# Fitting a minibinder to a Nesterenkonia acetyltransferase

The starting design is an 81-residue minibinder with three helices, set against a GNAT superfamily N-acetyltransferase from Nesterenkonia.

Target sequence: MCPHPIRVRTAALDEAAALAVVQNTSWRQTYSSLLSERFYDDEALAARVRMWEHSLGDDRLTIRVAEAAGAPVGVALAGPALGEDAVREEQLFILYVLAAWHGTGAGPALLQAVLGDRPAQLWVAAENPRAVRFYAREGFRADGAELIDHDADDLREIRMIR

Starting binder sequence: MRRRRRRRRSREAAFERALEDFKEELREALRRRREAGGEGAEEAAEEIYEIFDEYVRYFYRNFGAPPDYVAFIFLKTLAEE

Backbone model:
Amino acid sequence: MCPHPIRVRTAALDEAAALAVVQNTSWRQTYSSLLSERFYDDEALAARVRMWEHSLGDDRLTIRVAEAAGAPVGVALAGPALGEDAVREEQLFILYVLAAWHGTGAGPALLQAVLGDRPAQLWVAAENPRAVRFYAREGFRADGAELIDHDADDLREIRMIR
Amino acid sequence: MRRRRRRRRSREAAFERALEDFKEELREALRRRREAGGEGAEEAAEEIYEIFDEYVRYFYRNFGAPPDYVAFIFLKTLAEE
């Protein structure tokens, strides 16, 4: 199917289920060889719906949706950077674009919609070079901070800042 | 200055405690769901999601953690049980 023009809009308060489906699908496309089907079953979807309900209800968070032909194809979530080690006022928490829509400008449009050109920080898996390259093109660079998360299979994350 | 080392150690310690609390509460609720059988299973399932809701808010408020991370830990814990 040929891509339709991308529109980016504010997420509606009643969209938690649709956003959970976008997230679920993006995770399956990204992690299917690493994670069991329990990460995508009805129980997992229900948890994701609750996550989005919480986020949509928080006035401090900015949530934008990329839409093509009336269907959500991507989502971004940004808000105040919290925690004592924050080096920026804002943080990008989530940016997902369904695989069929990679390279269409949806990612940059979502990032612009949640953060504009403002300074921000984010954490990204060091072993996700596609994401690292995307953020680098958007003006972010690693600042040297790293985390190793032993509760997430020793996942190494790097902080990137703009 | 000690900003990076102090923040990393303090953040790691408090964060690790919160993760252990989350996982312990979740595992206990999962055990109750298994033991409840048919009639109690819906109440036990609601308890599991109430724990998730509380910790999504707690991790964001106290650590600025992405909701996606809390969802990952939740699902990983479910998969391991």
């Amino acid at each position: 199917m040929c891509p339709h023009p991308i529109r980016v809009r504010t997420a509606a308060l009643d969209e938690a289920a649709a956003l959970a489906v976008v997230q679920n699908t993006s995770w399956r496309q990204t992690y299917s060889s690493l994670l069991s089907e329990r990460f995508y079953d009805d129980e997992a979807l229900a948890a994701r719906v609750r996550m989005w309900e919480h986020s949509l209800g928080d006035d401090r968070l900015t949530i934008r949706v990329a839409e093509a032909a009336g269907a959500p194809v991507g989502v971004a979530l940004a808000g105040p950077a919290l925690g004592e080690d924050a080096v920026r006022e804002e943080q990008l928490f989530i940016l997902y674009v369904l695989a069929a829509w990679h390279g269409t400008g949806a990612g940059p449009a979502l990032l612009q919609a949640v953060l504009g050109d403002r300074p921000a920080q984010l954490w990204v898996a060091a072993e996700n070079p596609r994401a690292v390259r995307f953020y680098a093109r958007e003006g972010f660079r690693a600042d040297g901070a790293e985390l190793i998360d032993h509760d997430a299979d020793d996942l190494r994350e790097i902080r990137m800042i703009r | 200055m000690r900003r990076r080392r102090r923040r990393r150690r303090s953040r790691e310690a408090a964060f690790e405690r919160a993760l252990e609390d989350f996982k312990e509460e979740l595992r206990e609720a999962l055990r109750r769901r298994r033991e409840a059988g048919g009639e109690g299973a819906e109440e036990a399932a609601e308890e599991i999601y109430e724990i998730f809701d509380e910790y999504v808010r707690y991790f964001y408020r106290n650590f600025g953690a992405p909701p996606d991370y809390v969802a990952f830990i939740f699902l990983k814990t479910l998969a391991e049980e």

Binder helices 2 and 3 lie along the target helix that carries Ala47, Arg50, Met51 and His54, and helix 3 also reaches the target's Trp27, Phe39 and Phe93. Helix 1 adds salt bridges to the target's Glu43, Asp85 and Asp151.

All structures and binding effects here are computed, not measured. Each round makes substitutions in the baseline, the best binder so far, and compares the result with it.

## Helix 3 and the loop before it

Problem 1. Should the Pro66Val, Phe74Met variant be considered a downgrade from the baseline?

Solution. Yes, a large predicted downgrade. In the baseline, loop residue Pro66 rests on target Phe93, and Phe74 in helix 3 on target Ala47. The variant cannot be placed reliably. Both substitutions remove rigid rings, which may loosen the fit.

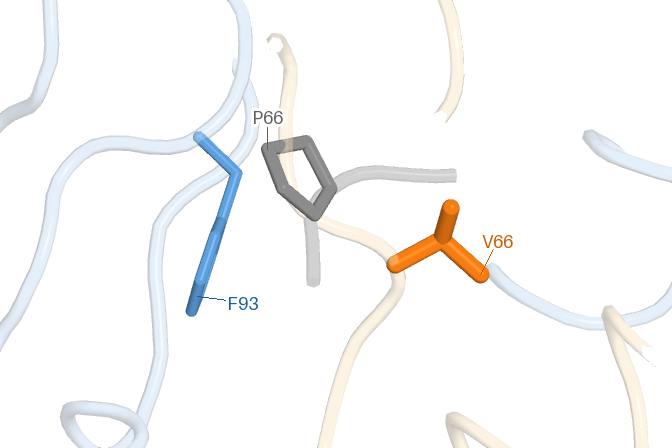
Pro66Val near target Phe93, with the old side chain gray, the new one orange and target residues blue. Here and below, any dashes link polar atoms that lie close in one sampled model; only those that persist from model to model count as bonds in the text.

Problem 2. Would you keep or drop Arg7Gly, Tyr60Arg and Asp68Ala?

Solution. Drop them; predicted binding suffers badly. The baseline's Arg7 grazes target Glu84, Tyr60 lies against target Leu61, Leu82 and Phe93, and Asp68 hydrogen-bonds to target Gln23 and Tyr96. No dependable pose emerges. Alanine cannot make those side-chain bonds, but any of the substitutions could be responsible.

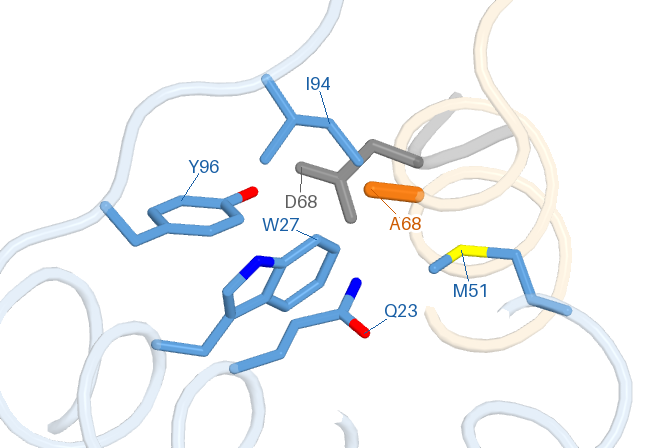
Asp68Ala, laid onto the earlier pose, near target Gln23, Trp27 and Tyr96.

Problem 3. Should we worry that Asp68Leu and Ala71Phe might wreck binding?

Solution. No, they are predicted to enhance it greatly. The binder shifts, and position 68 trades its hydrogen bonds for packing against target Met51 and Phe93. Phe71 reaches target Ala47, Arg48 and Met51, where alanine had no steady contact. Binder Tyr60 leaves target Leu82 and Phe93 for target Arg60. Covering a greasy patch without burying a charge probably helps, and the pair enters the baseline.

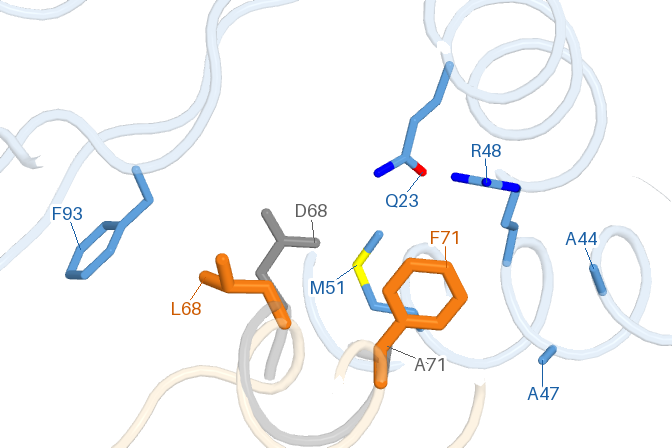
Asp68Leu and Ala71Phe near target Ala47, Met51 and Phe93, with the old binder laid onto the new pose.

Problem 4. Predict the effect of Arg33His, Pro67Phe and Phe71Leu on complex formation.

Solution. It is predicted to be strongly disfavoured. The baseline's Arg33 pairs with target Glu43, Pro67 fits against target His54 and Ser55, and Phe71 covers target Met51. The variant's placement is uncertain. A lost charge, crowding at 67 or reduced coverage at 71 could each contribute.

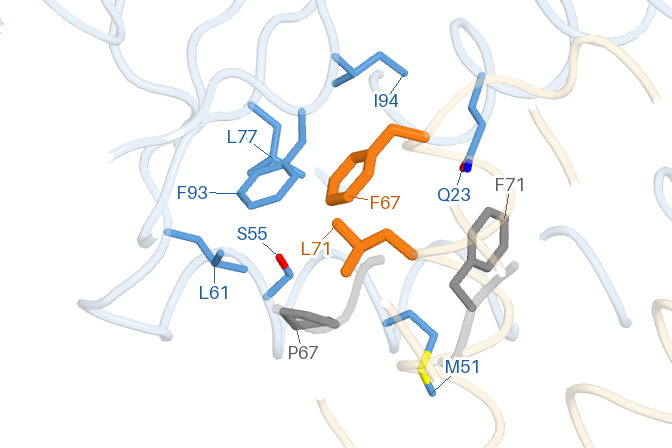
Phe71Leu and Pro67Phe near target Met51, Ser55 and Phe93.

## Helix 2 and the acidic loops

Problem 5. If we make Arg8Glu and Val56Ala, do we lose affinity?

Solution. Yes, predicted affinity falls. In helix 1, Arg8 forms a salt bridge with target Asp85, whereas Glu8 puts a negative charge beside target Glu84. Ala56 still touches target His54, with less bulk than valine. Repulsion is plausible, though its effect is not isolated.

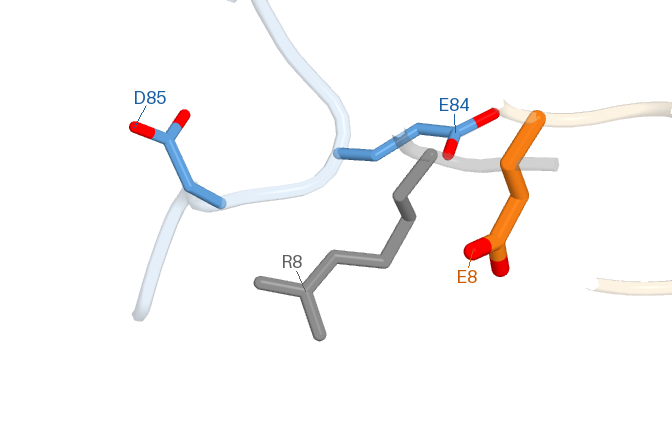
Arg8Glu beside target Glu84 and Asp85.

Problem 6. Can the Tyr49Phe, Tyr60Arg variant out-bind the baseline?

Solution. Yes, it is predicted to. Phe49 gives up tyrosine's hydrogen bond to the backbone of target Glu43 but still packs against target Ala46, Ala47 and Arg50. The binder's new Arg60 forms salt bridges with target Asp58 and Asp59, which may outweigh its closeness to the target's own Arg60. Both substitutions carry forward. Tyr60Arg also appeared in round 2, with different partners and before the pose shifted.

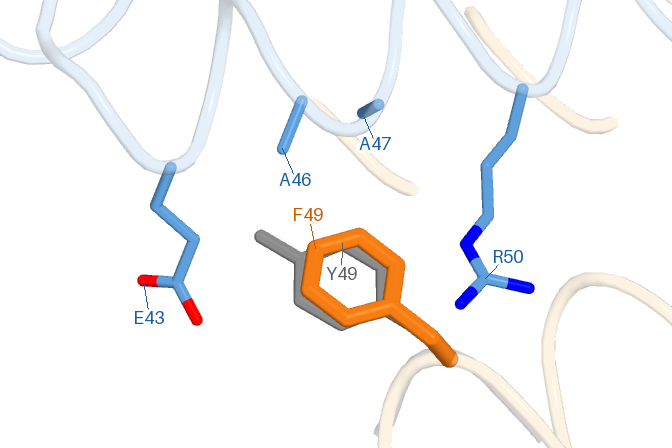
Tyr49Phe near target Glu43, Ala46, Ala47 and Arg50.

Problem 7. Is the Arg60Tyr, Pro67Ser variant a downgrade from the baseline?

Solution. Yes, a predicted downgrade. Tyr60 touches the same target loop but loses the salt bridges to its Asp58 and Asp59. Ser67 adds hydrogen bonds to target Ser55 and the backbone of target Met51. These apparently cannot repay the lost charge, the lost proline rigidity, or both.

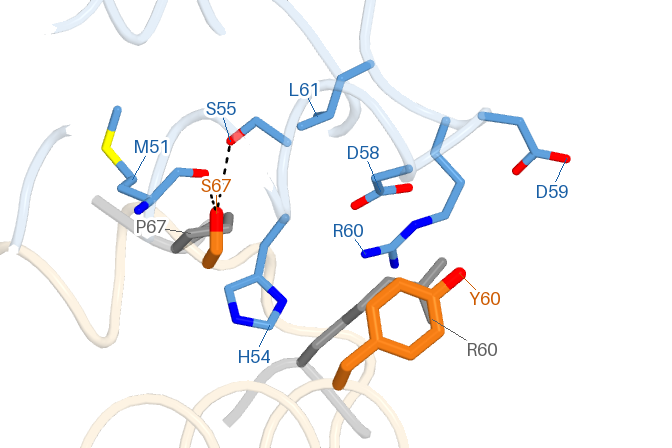
Pro67Ser and Arg60Tyr near target Met51, Ser55, Asp58 and Asp59.

Problem 8. Would you keep or drop Phe49Pro, Asp53Glu and Phe63His?

Solution. Drop them; predicted binding suffers. Pro49 loses the packing on target Ala46 and Ala47 and may distort helix 2. Glu53 holds target His54 but lacks aspartate's salt bridge to target Arg50. Position 63 only brushes target Leu82 either way.

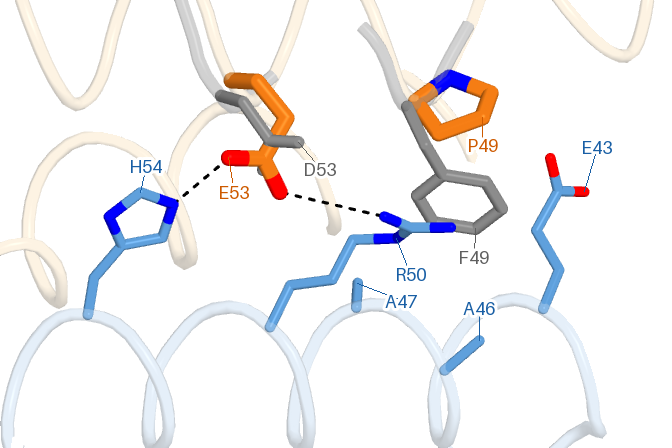
Asp53Glu and Phe49Pro near target Ala47, Arg50 and His54.

Problem 9. Should we worry that Glu12Arg, Phe15Leu and Glu80Asn might wreck binding?

Solution. No, they are expected to enhance it. None of the old residues has a steady target contact, nor does Leu15. Arg12 just reaches target Glu84 and Asp85, Asn80 hydrogen-bonds to the backbone of target Asp151, and binder Lys76 gains packing on target Phe39. Shedding negative charge near acidic loops may help. All three join the baseline.

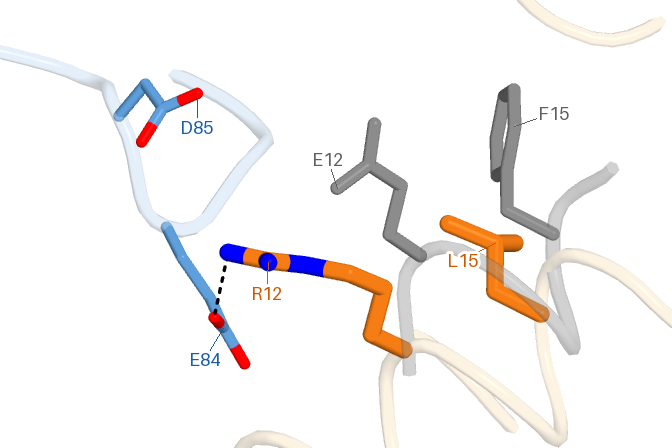
Glu12Arg and Phe15Leu, with target Glu84 and Asp85.

## Around the target's Glu43-to-His54 helix

Problem 10. Predict the effect of Arg33Ile and Leu68Ile on complex formation.

Solution. It is predicted to be strongly disfavoured. Ile33 loses the salt bridge to target Glu43, and binder Leu78 also leaves that residue. Ile68 keeps target Met51 and Phe93 and adds target Ile94. The contacts point toward position 33, although isoleucine's branched shape may also suit helix 3 poorly.

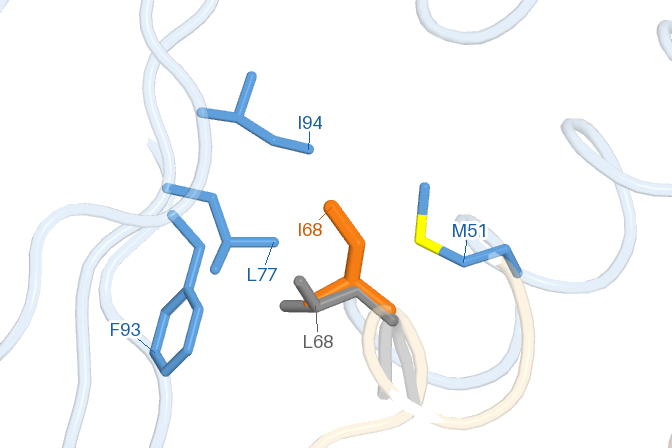
Leu68Ile near target Met51, Phe93 and Ile94.

Problem 11. If we make Phe49Leu and Gly64Tyr, do we lose affinity?

Solution. Yes, predicted affinity falls sharply. The baseline's Phe49 lies on the target helix, and Gly64 makes a backbone hydrogen bond to target Arg60. No trustworthy pose is found. Leucine offers less flat surface, and tyrosine may not tolerate the loop geometry that glycine allows.

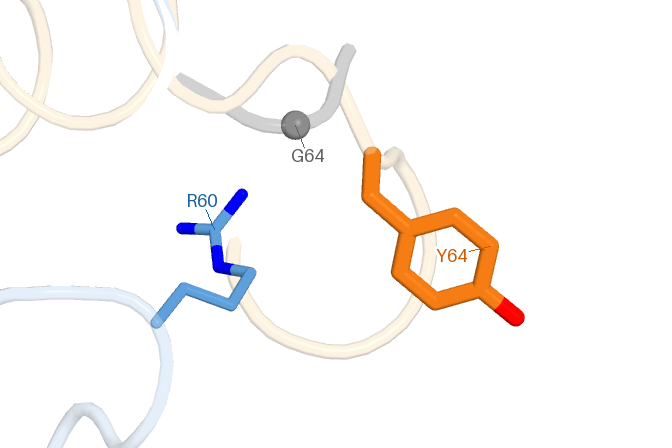
Gly64Tyr, laid onto the earlier pose, near target Arg60.

Problem 12. Can the Ala13Arg, Thr77Leu variant out-bind the baseline?

Solution. No, it roughly ties in the prediction. Neither position, in helix 1 or helix 3, steadily touches the target before or after. Binder Phe49 gains target Glu43, while binder Arg11 loses its salt bridge to target Glu84 and Lys76 leaves target Phe39. The baseline stays.

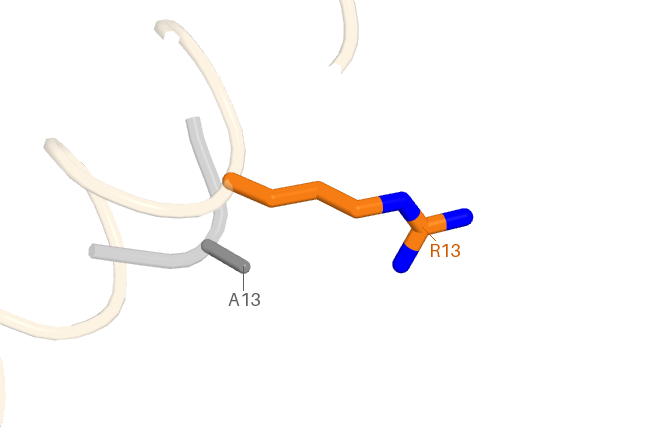
Ala13Arg, with no target residue close enough to draw.

Problem 13. Should the Arg33Glu, Phe52Ser, Phe74Tyr variant count as a downgrade?

Solution. Yes, a severe predicted downgrade, with no convincing pose. Glutamate would repel target Glu43, the partner of Arg33. Serine would strip away Phe52's packing on target Arg50 and Met51, and tyrosine would bring a hydroxyl to the ring that meets target Ala47. Their shares cannot be separated.

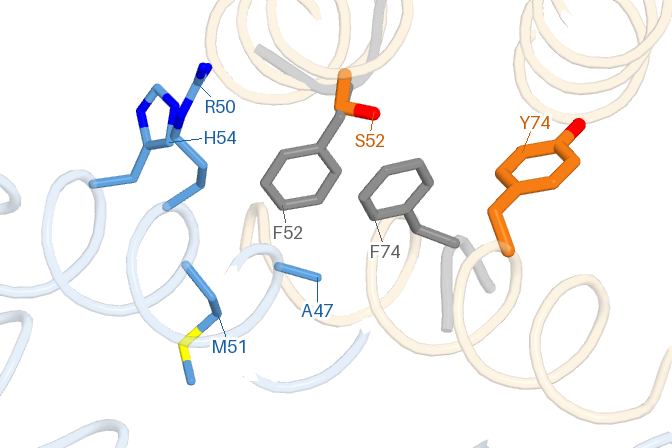
Phe52Ser and Phe74Tyr, laid onto the earlier pose, near target Ala47, Arg50 and Met51.

Problem 14. Would you keep or drop Phe49Met and Pro67Tyr?

Solution. Drop them; predicted binding suffers heavily. Met49 keeps phenylalanine's partners. Tyr67 leaves target Ser55 but hydrogen-bonds to target Asp58 and the backbone of target His54. Meanwhile binder Phe52 loses target Met51, and binder Asp53 stops packing on target His54. The larger ring may unsettle its neighbours, though the contacts hardly explain so large a drop.

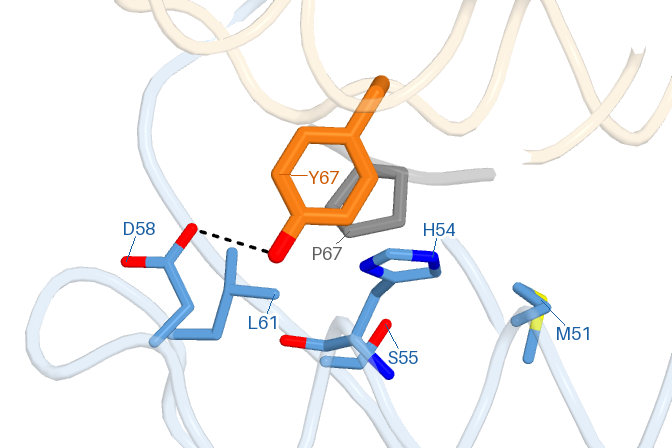
Pro67Tyr near target His54, Ser55 and Asp58.

## Along helix 3 and its neighbours

Problem 15. Should we worry that Lys76Leu and Ala79Leu might wreck binding?

Solution. Yes, binding is predicted to worsen greatly. Lys76 spans target Phe39, Asp151 and Ala152 and forms a salt bridge with target Asp149; Leu76 keeps only target Ala152. Leu79 retains target Phe39 but loses alanine's contact with target Arg38. This acidic edge seems to suit a long, charged side chain.

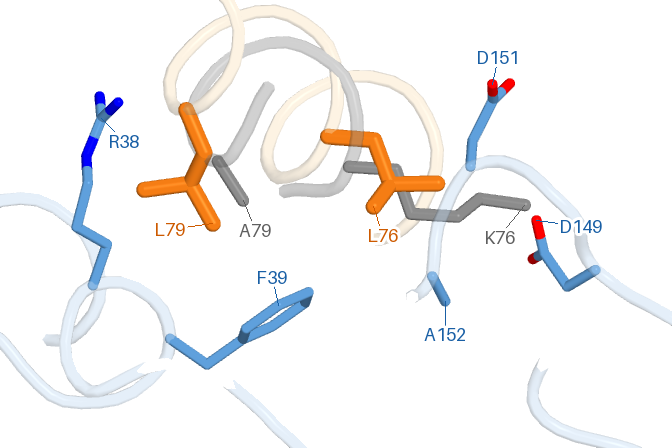
Lys76Leu and Ala79Leu near target Arg38, Phe39 and Asp149.

Problem 16. Predict the effect of Arg57Leu, Arg60Ser and Leu75Asn on complex formation.

Solution. It is predicted to be strongly disfavoured, and the pose is unreliable. The baseline's Arg57 only skims target His54, but its Arg60 pairs with target Asp58 and Asp59, and Leu75 nestles against target Trp27, Phe39 and Ala44. Losing those salt bridges and putting an amide on a nonpolar patch could both hurt.

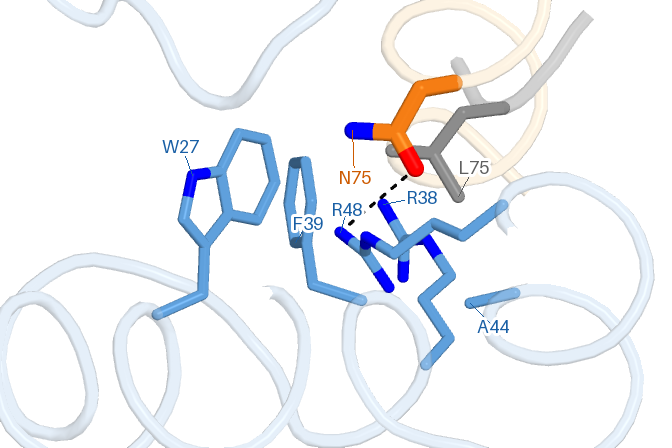
Leu75Asn near target Trp27, Phe39 and Ala44.

Problem 17. If we make Phe52Asn and Leu68Ser, do we lose affinity?

Solution. Yes, predicted affinity falls steeply. Both old side chains pack against target Met51, with Leu68 also on target Phe93. Their smaller, polar replacements make only glancing contact, and the binder shifts, pulling its Ala65 and Pro66 off target Leu82. This suggests the patch needs hydrophobic bulk.

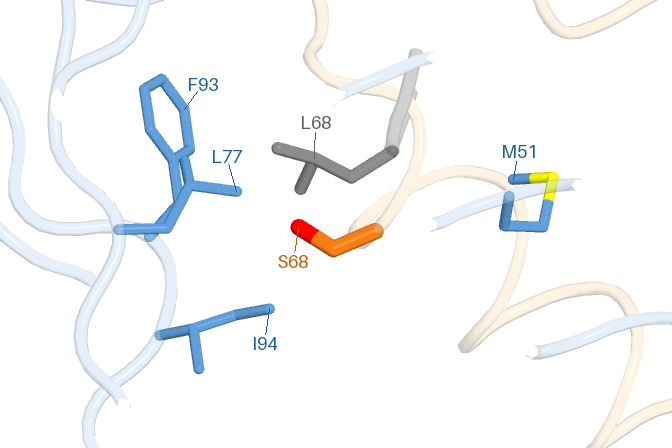
Leu68Ser near target Met51, Phe93 and Ile94.

Problem 18. Can the Ala13Arg, Ile48Leu, Glu81Asp variant out-bind the baseline?

Solution. No, the prediction is a near tie. Arg13 again finds no steady partner, Leu48 newly grazes target Glu43, and terminal Asp81 brushes target Arg38 as glutamate does. Binder Lys76 loses target Ala152. These peripheral substitutions appear to matter little together, and the baseline stays.

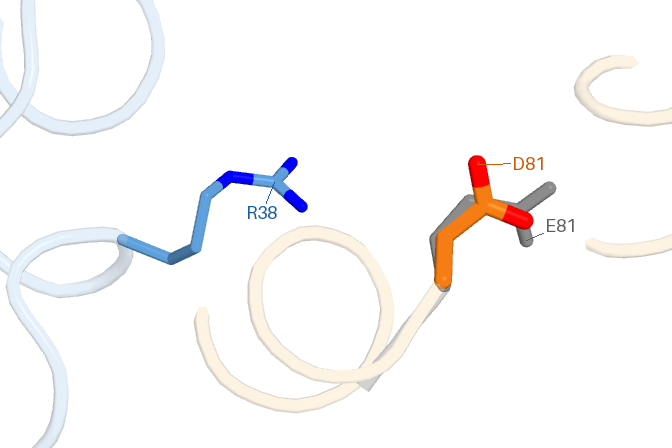
Glu81Asp near target Arg38.

## The whole complex

The best design comes from round 9 and carries Glu12Arg, Phe15Leu, Tyr49Phe, Tyr60Arg, Asp68Leu, Ala71Phe and Glu80Asn. Its predicted binding is far better than the starting design's, and its interface is modelled with confidence.

Final binder sequence: MRRRRRRRRSRRAALERALEDFKEELREALRRRREAGGEGAEEAAEEIFEIFDEYVRYFRRNFGAPPLYVFFIFLKTLANE

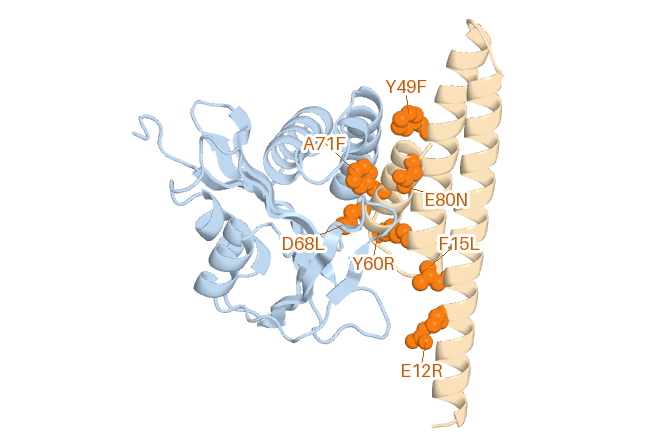
The final complex, with the target pale blue, the binder pale orange and side chains that differ from the start as orange spheres.

## What this target wants

Substitutions always came in groups, so preferences at single positions are inferences.

The predictions favor a hydrophobic centre. Binder Phe52, Leu68 and Phe71 surround target Met51, with Leu68 also reaching target Phe93. Binder Phe49 and Phe74 cover target Ala47, and Leu75 meets target Trp27 and Phe39. Compact or rigid residues seem to suit the turn into helix 3, held by binder Gly64, Pro66 and Pro67.

Around that centre, the predictions favor complementary charge: binder Arg8, Arg11 and Arg12 near target Glu84 and Asp85, binder Arg33 at target Glu43, binder Arg60 at target Asp58 and Asp59, and binder Lys76 at target Asp149. Binder Asp53 answers target Arg50, while neutral Asn80 meets the backbone of target Asp151.

The predictions argue against small polar residues in the centre, acids facing the target's acidic loops, and removing the charges at binder positions 33, 60 and 76. They also discourage replacing the prolines at 66 and 67, even when new hydrogen bonds appear.